# Minibinder mutations against a DUF2845 domain-containing protein

The target is a DUF2845 domain-containing protein.

Target sequence: MKKIILAILLTLSSTAFATSADSVRGSFGFVSLNDSHSKMIDVLGDPKSSYKHVIHDRKGWPHAAITYLYHLDNVKYEITIVDGKVYSINWER

Starting binder sequence: QHNFENETAAERARRRREARRAELLRYLDSKISELRRAIRSGISSDTIIAILNLIEEAIEELQ

The predicted pose of the binder on its target:
């Protein structure tokens, strides 16, 4: 019982908070907000997965988006592309 | 026919290293801004330390 509770607590503490970032360091350069999708691929390589969705901008307008998942140095990055450009970068440990 | 560019292979390599260094400095500026934002928004100390580690790793590459 106690070991199972400790394992759950350790798992919960390892699911750290998602954090907004302005840039990501890769092996072949850096990816920043407003960079192209092709630059993201050139710098970070193929993503682990992706999914299509809709985001709403600061004015409330909907936009088609694709979020790409990268696992880099034990960090999960979610990079959202809108209109072929990096719209947001979020990461968590 | 060569497209004459006045650069040897060694000169081209040096220019790429200088470009990488310039990008790394911009990356550092970005991470410092992210750190300030994280501190002001009350993000956990674990996250602040993670950002500091990224900054330290980038500084290490500049050496």
């Amino acid at each position: 019982m106690k070991k199972i509770i400790l394992a759950i607590l350790l798992t919960l503490s390892s699911t750290a908070f998602a954090t907004s970032a302005d840039s990501v360091r890769g092996s072949f350069g850096f990816v920043s907000l407003n960079d192209s999708h092709s630059k993201m691929i050139d710098v970070l390589g193929d993503p682990k997965s992706s999914y299509k969705h809709v985001i709403h901008d600061r004015k409330g307008w909907p936009h088609a988006a694709i979020t790409y998942l990268y696992h880099l140095d034990n960090v999960k990055y979610e990079i959202t592309i809108v209109d072929g450009k990096v719209y947001s970068i979020n990461w968590e440990r | 026919q060569h497209n004459f560019e006045n650069e040897t292979a060694a000169e081209r390599a040096r220019r790429r290293r200088e470009a990488r260094r310039a990008e790394l400095l911009r990356y550092l500026d970005s991470k410092i801004s992210e750190l300030r934002r994280a501190i002001r928004s009350g993000i956990s100390s674990d996250t602040i330390i993670a950002i500091l580690n990224l900054i330290e790793e980038a500084i290490e590459e500049l050496q």

All structures and binding outcomes described here come from computation, and none has been measured.

## Trial 1: R to Y at position 37, I to P at position 43

What happens when the binder takes a tyrosine in helix 2 and a proline in a loop?

The variant ranks worse than its parent, the starting design, which is kept. Binder R37 forms a salt bridge with target D22, while binder I43 has no consistent partner. The variant cannot be placed reliably on the target. Losing the positive charge is a plausible cause, but proline also restricts the backbone, and the two effects cannot be separated.

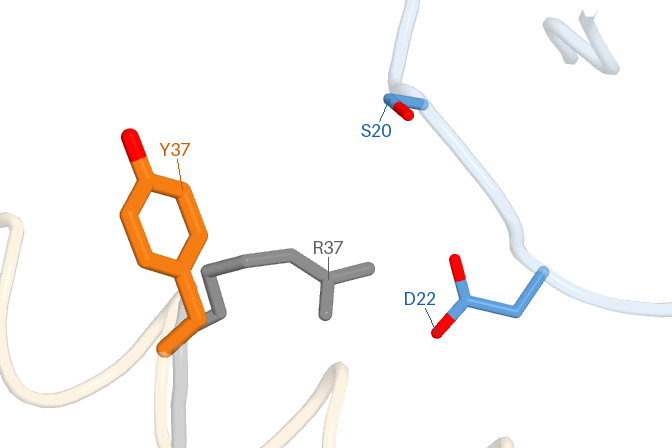
R to Y at position 37, overlaid on the parent's pose near target S20 and D22, with the old side chain gray, the new one orange and target residues blue. In every panel, a dashed line is a polar contact in that particular model; only those that persist from model to model count as bonds in the text.

## Trial 2: K to Y at position 31

How does an aromatic ring fare in place of this helix 2 lysine?

Predicted binding is weaker, so the parent stays. Binder K31 hydrogen-bonds to the backbone of target S23, whereas the tyrosine variant has no dependable pose. A rigid ring may be unable to put its hydroxyl where the flexible lysine reaches.

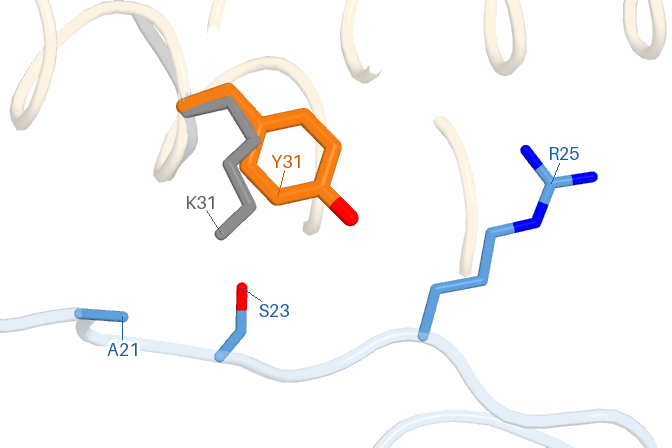
K to Y at position 31, overlaid on the parent's pose beside target A21, S23 and R25.

## Trial 3: Y to L at position 27, D to S at position 46

What follows from smaller side chains in both helix 2 and helix 3?

The pair is expected to reduce affinity and is dropped. Binder Y27 lies against target V24, R25 and F30, and binder D46 makes a backbone hydrogen bond with target R93. The variant's placement is uncertain. Leucine probably covers less surface than the ring, though the serine may also contribute.

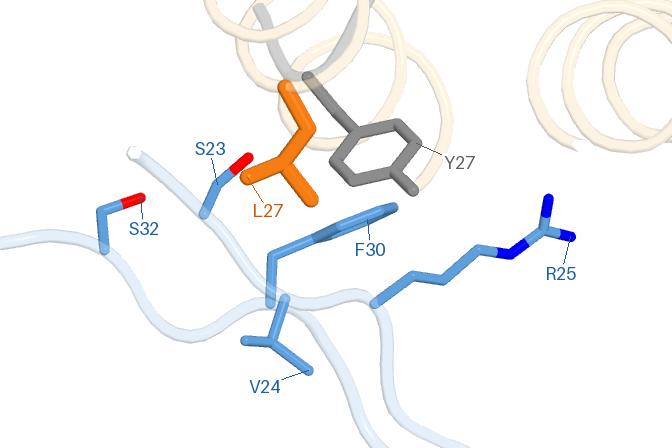
Y to L at position 27, superimposed on the parent's pose near target V24, R25 and F30.

## Trial 4: R to M at position 37

What does a long, uncharged side chain do at this helix 2 site?

It ranks lower, leaving the parent unchanged. Methionine cannot reproduce the salt bridge from binder R37 to target D22, and no trustworthy pose emerges. This single mutation suggests that length and flexibility cannot substitute for arginine's charged tip.

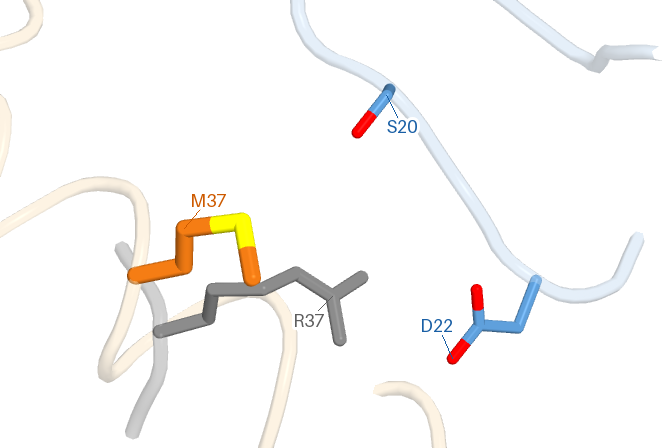
R to M at position 37, with target S20 and D22.

## Trial 5: R to Y at position 20

How does the design respond to replacing an arginine earlier in helix 2 with tyrosine?

Predicted binding is far stronger, and this variant becomes the parent. Binder R20 rests against target F30 but brings its positive charge close to target R25. Tyrosine keeps the F30 contact and hydrogen-bonds to R25, so the gain probably comes from exchanging repulsion for attraction. Elsewhere, binder R37 gains a hydrogen bond to target S20, and binder A50 loses contact with target W91.

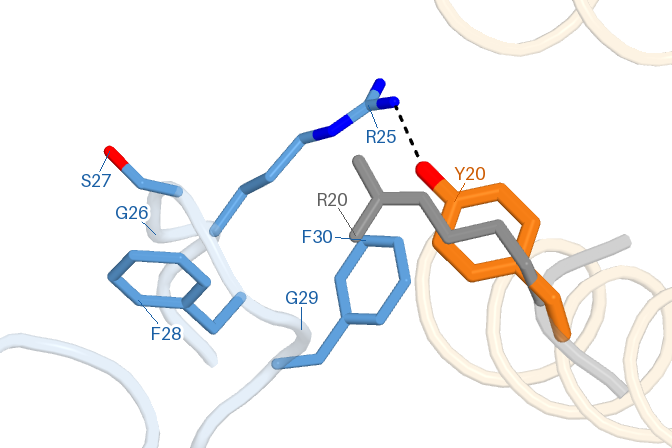
R to Y at position 20, beside the target stretch from R25 to F30.

## Trial 6: L to K at position 24, R to K at position 37

What is the effect of introducing two lysines into helix 2?

They are predicted to destabilize the complex greatly, and neither is kept. In the parent, binder L24 sits against target F30, while binder R37 bonds with target S20 and D22. The variant has no reliable pose. Lysine at 24 puts a charge on a hydrophobic contact, and lysine at 37 retains the charge but offers fewer ways to hydrogen-bond. Either could matter.

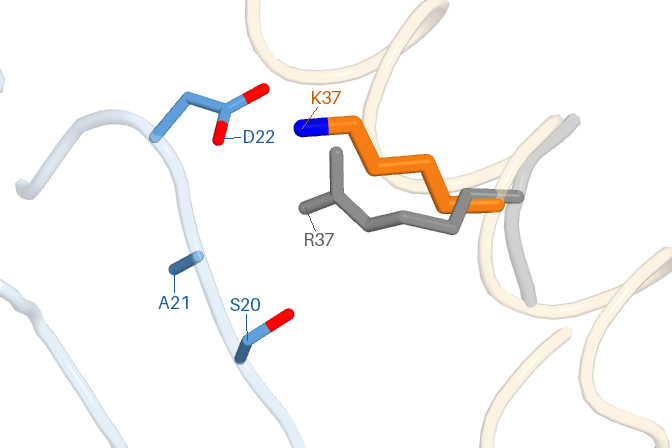
R to K at position 37, overlaid on the parent's pose near target S20, A21 and D22.

## Trial 7: S to H at position 33, R to Q at position 37

How do histidine and glutamine perform on neighboring turns of helix 2?

The variant ranks far worse, so the parent stands. Binder residue 33 only grazes target D22, whether serine or histidine. Binder Q37 makes no lasting contact, giving up arginine's hydrogen bond to target S20 and salt bridge with D22. That loss is the likelier explanation, although the histidine is not tested alone.

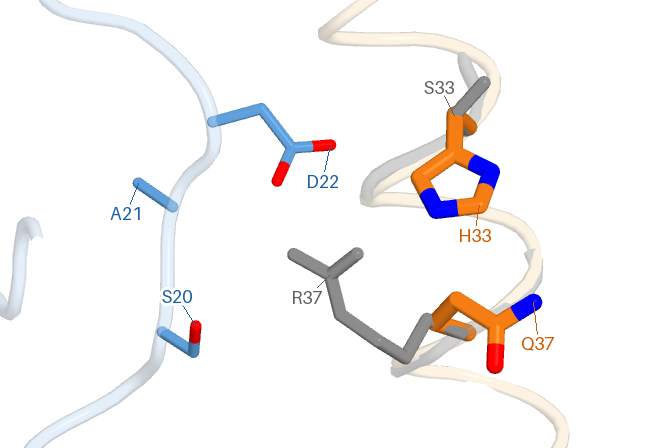
R to Q at position 37 and S to H at position 33, with target S20, A21 and D22.

## Trial 8: I to A at position 43, A to V at position 50

What comes of trimming a loop residue while enlarging one in helix 3?

The combination is expected to enhance affinity, and both mutations pass into the new parent. Binder A50 touches target R93, whereas V50 reaches both R93 and W91. Valine's extra methyl groups plausibly fill space beside the tryptophan ring. Binder position 43 has no persistent contact before or after, but an indirect contribution cannot be excluded.

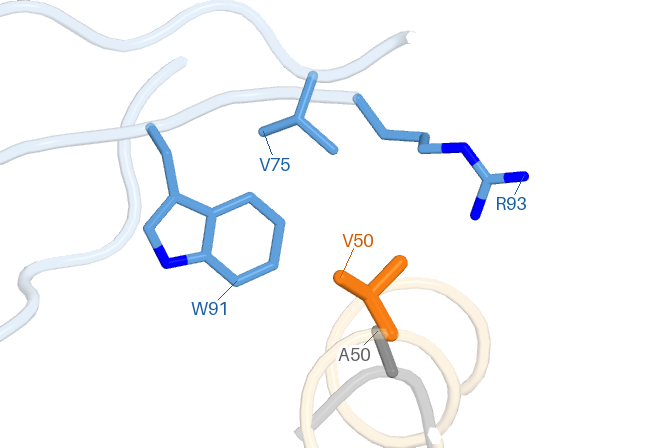
A to V at position 50, with target V75, W91 and R93.

## Trial 9: Y to R at position 20, Y to L at position 27

Where does the design rank with both helix 2 tyrosines replaced?

It ranks far lower, and the parent is retained. Binder Y20 hydrogen-bonds to target R25 and touches F30, while binder Y27 covers target V24, R25 and F30. Without them, the binder's placement is unresolved. Renewed repulsion at position 20 would fit trial 5, and the leucine may add to the cost.

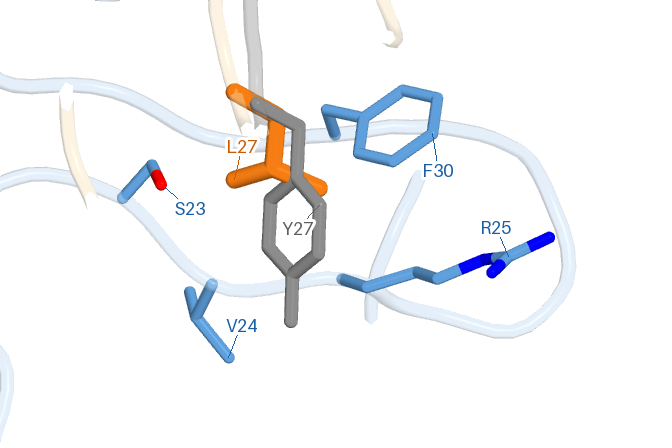
Y to L at position 27, overlaid on the parent's pose beside target S23, V24, R25 and F30.

## Trial 10: Y to R at position 20, V to D at position 50

What if helix 2 gains a positive charge and helix 3 a negative one?

Predicted binding is much weaker, and the pair is discarded. The binder adopts a different pose. Its residue 20 leaves target R25 and F30 and merely brushes target L9, while its residue 50 leaves target W91 and R93 without finding a stable partner. Aspartate could in principle pair with R93, but no such bridge appears. Both charges may disfavor the parent's arrangement.

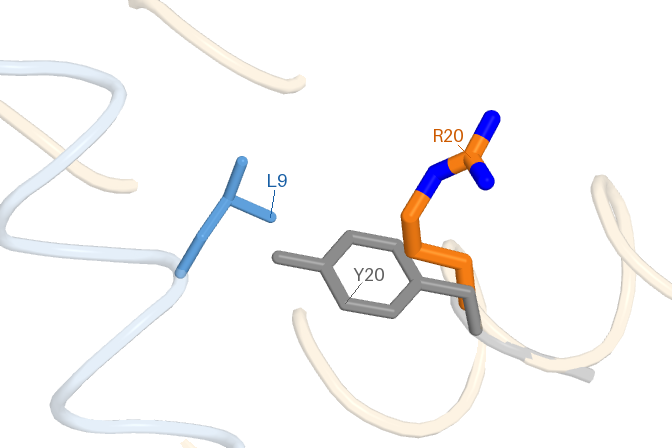
Y to R at position 20 near target L9, with the parent binder superimposed on the variant's pose.

## Trial 11: E to K at position 34

What does reversing this charge in helix 2 do?

It is expected to reduce affinity sharply, so glutamate stays. Binder E34 lies near the like-charged target D22, which might make lysine seem attractive. However, it also nestles against target A21 and D22 and hydrogen-bonds to the backbone of D22 and S23. Lysine's side chain cannot accept hydrogen bonds, and the variant has no credible pose. The backbone bonds seem to outweigh the repulsion.

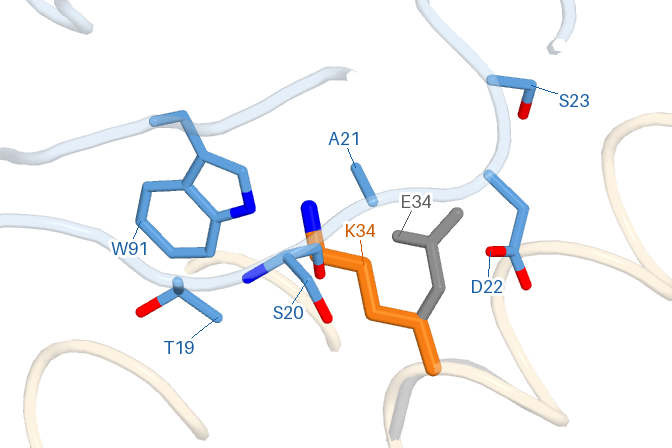
E to K at position 34, overlaid on the parent's pose near target A21, D22, S23 and W91.

## Trial 12: E to L at position 23, Y to E at position 27

How does helix 2 fare with a leucine at one turn and a glutamate at the next?

The variant ranks far worse and is set aside. In the parent, binder E23 and Y27 both lean on target F30, with Y27 also meeting target V24 and R25. The variant sits differently, and neither new residue holds a contact. Removing the ring may undo this patch, but the mutations' separate shares are unknown.

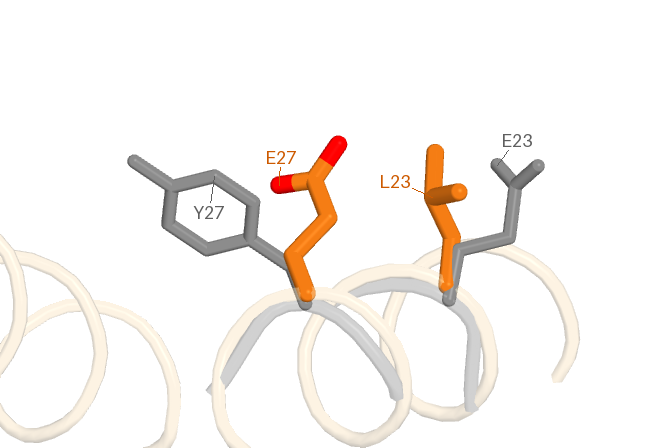
Y to E at position 27 and E to L at position 23, with the parent binder superimposed on the variant's pose.

## Trial 13: E to A at position 61

What results from shortening a glutamate near the end of helix 3?

The mutation is predicted to destabilize the complex and is not carried forward. Binder E61 forms a salt bridge with target R25, which alanine scarcely reaches. The hydrogen bond from binder R37 to target S20 also disappears. Together with trial 5, this suggests that charge around target R25 matters.

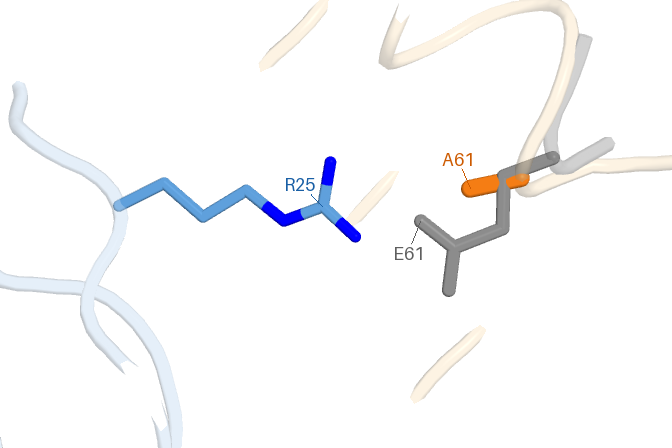
E to A at position 61, with target R25.

## Trial 14: Y to E at position 27

How does this helix 2 glutamate behave as the only mutation?

Predicted binding is far weaker, so the parent keeps its tyrosine. Binder Y27 spans target V24, R25 and F30, whereas the glutamate variant cannot be positioned with confidence. Any attraction to R25 apparently fails to replace the ring's broad contact.

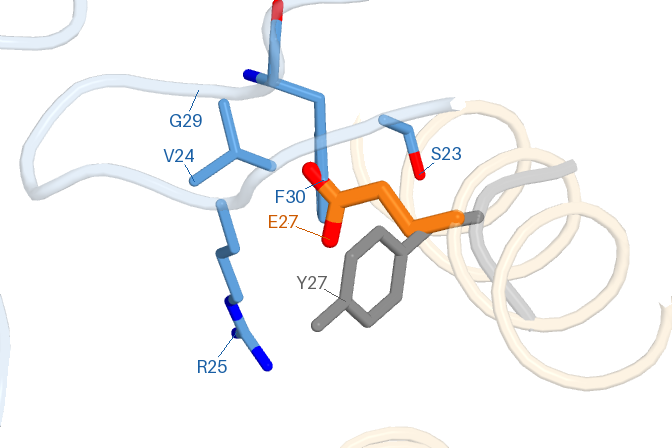
Y to E at position 27, overlaid on the parent's pose near target V24, R25 and F30.

## Trial 15: L to Q at position 54

What happens when a helix 3 leucine becomes a polar residue of similar size?

The design ranks lower, and leucine is kept. Binder L54 only skims target Y77, while Q54 hydrogen-bonds to it. Elsewhere, binder Y27 gains contact with target S23, and binder E34 gains a hydrogen bond to target W91 and escapes the nearby charge of D22. But bonds to the target backbone vanish: binder K31 to S23, and binder E34 to D22. These may be worth more than the additions, though the contacts alone do not settle it.

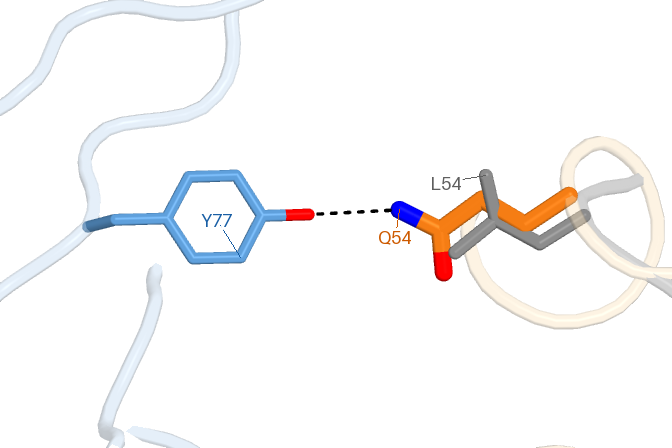
L to Q at position 54, with target Y77.

## Trial 16: Y to W at position 27

How does a larger aromatic side chain compare at this helix 2 site?

It ranks much worse, and the parent remains. Binder W27 still lies against target R25 and F30 and adds a hydrogen bond to target S23, but it lacks tyrosine's contact with V24. Binder R37 also loses its bond to target S20. Since neither glutamate nor tryptophan substitutes, and both leucine variants rank lower too, the site seems to favor tyrosine's particular shape.

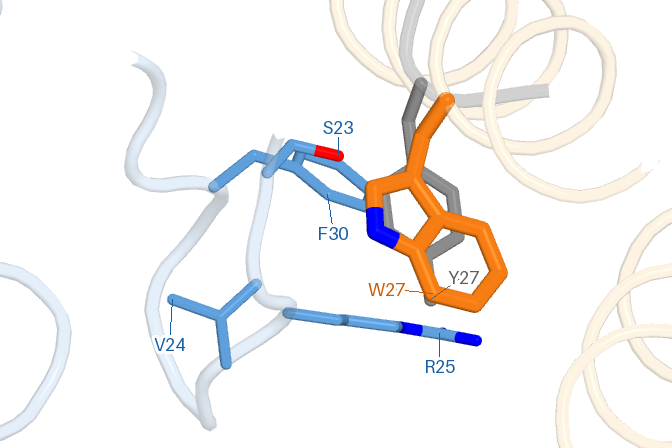
Y to W at position 27, with target S23, V24, R25 and F30.

## What this target wants from a binder

The best design is the variant from trial 8, which ranks far better than the start and has a confidently predicted interface. It carries R to Y at position 20, I to A at position 43 and A to V at position 50.

Its sequence: QHNFENETAAERARRRREAYRAELLRYLDSKISELRRAIRSGASSDTIIVILNLIEEAIEELQ

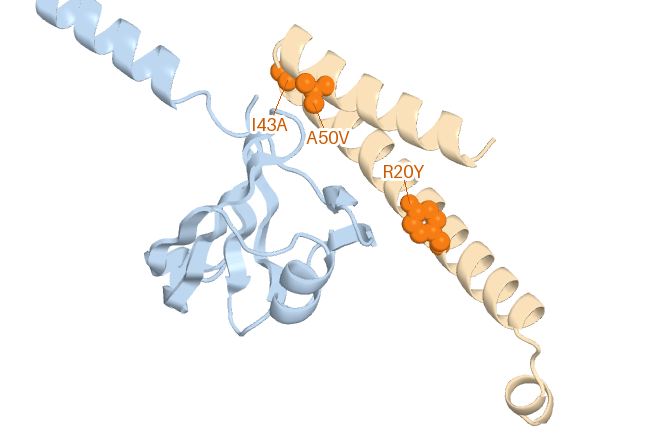
The whole complex, with the target pale blue, the binder pale orange and side chains that differ from the start shown as orange spheres.

Along binder helix 2, the predictions favor tyrosines at positions 20 and 27 against target R25 and F30, with binder E23 and L24 also meeting F30. The helix then needs specific polar groups. Binder S30 hydrogen-bonds to target S23, binder K31 and E34 hold the target backbone, and binder R37 engages target S20 and D22.

On binder helix 3, they favor compact packing around target W91 from T47, V50 and I51, although valine's benefit is seen only alongside A43. They also prefer leucine to glutamine at binder position 54, and an acidic residue at 61 opposite target R25.

The predictions argue against arginine at binder position 20, tyrosine at 31, charge reversal at 34, and replacing Y27 or R37. Charges at 24 and 50 are also suspect, though tested only in pairs. A new hydrogen bond may not be enough to improve predicted binding when established contacts are lost along with it, as trials 15 and 16 illustrate.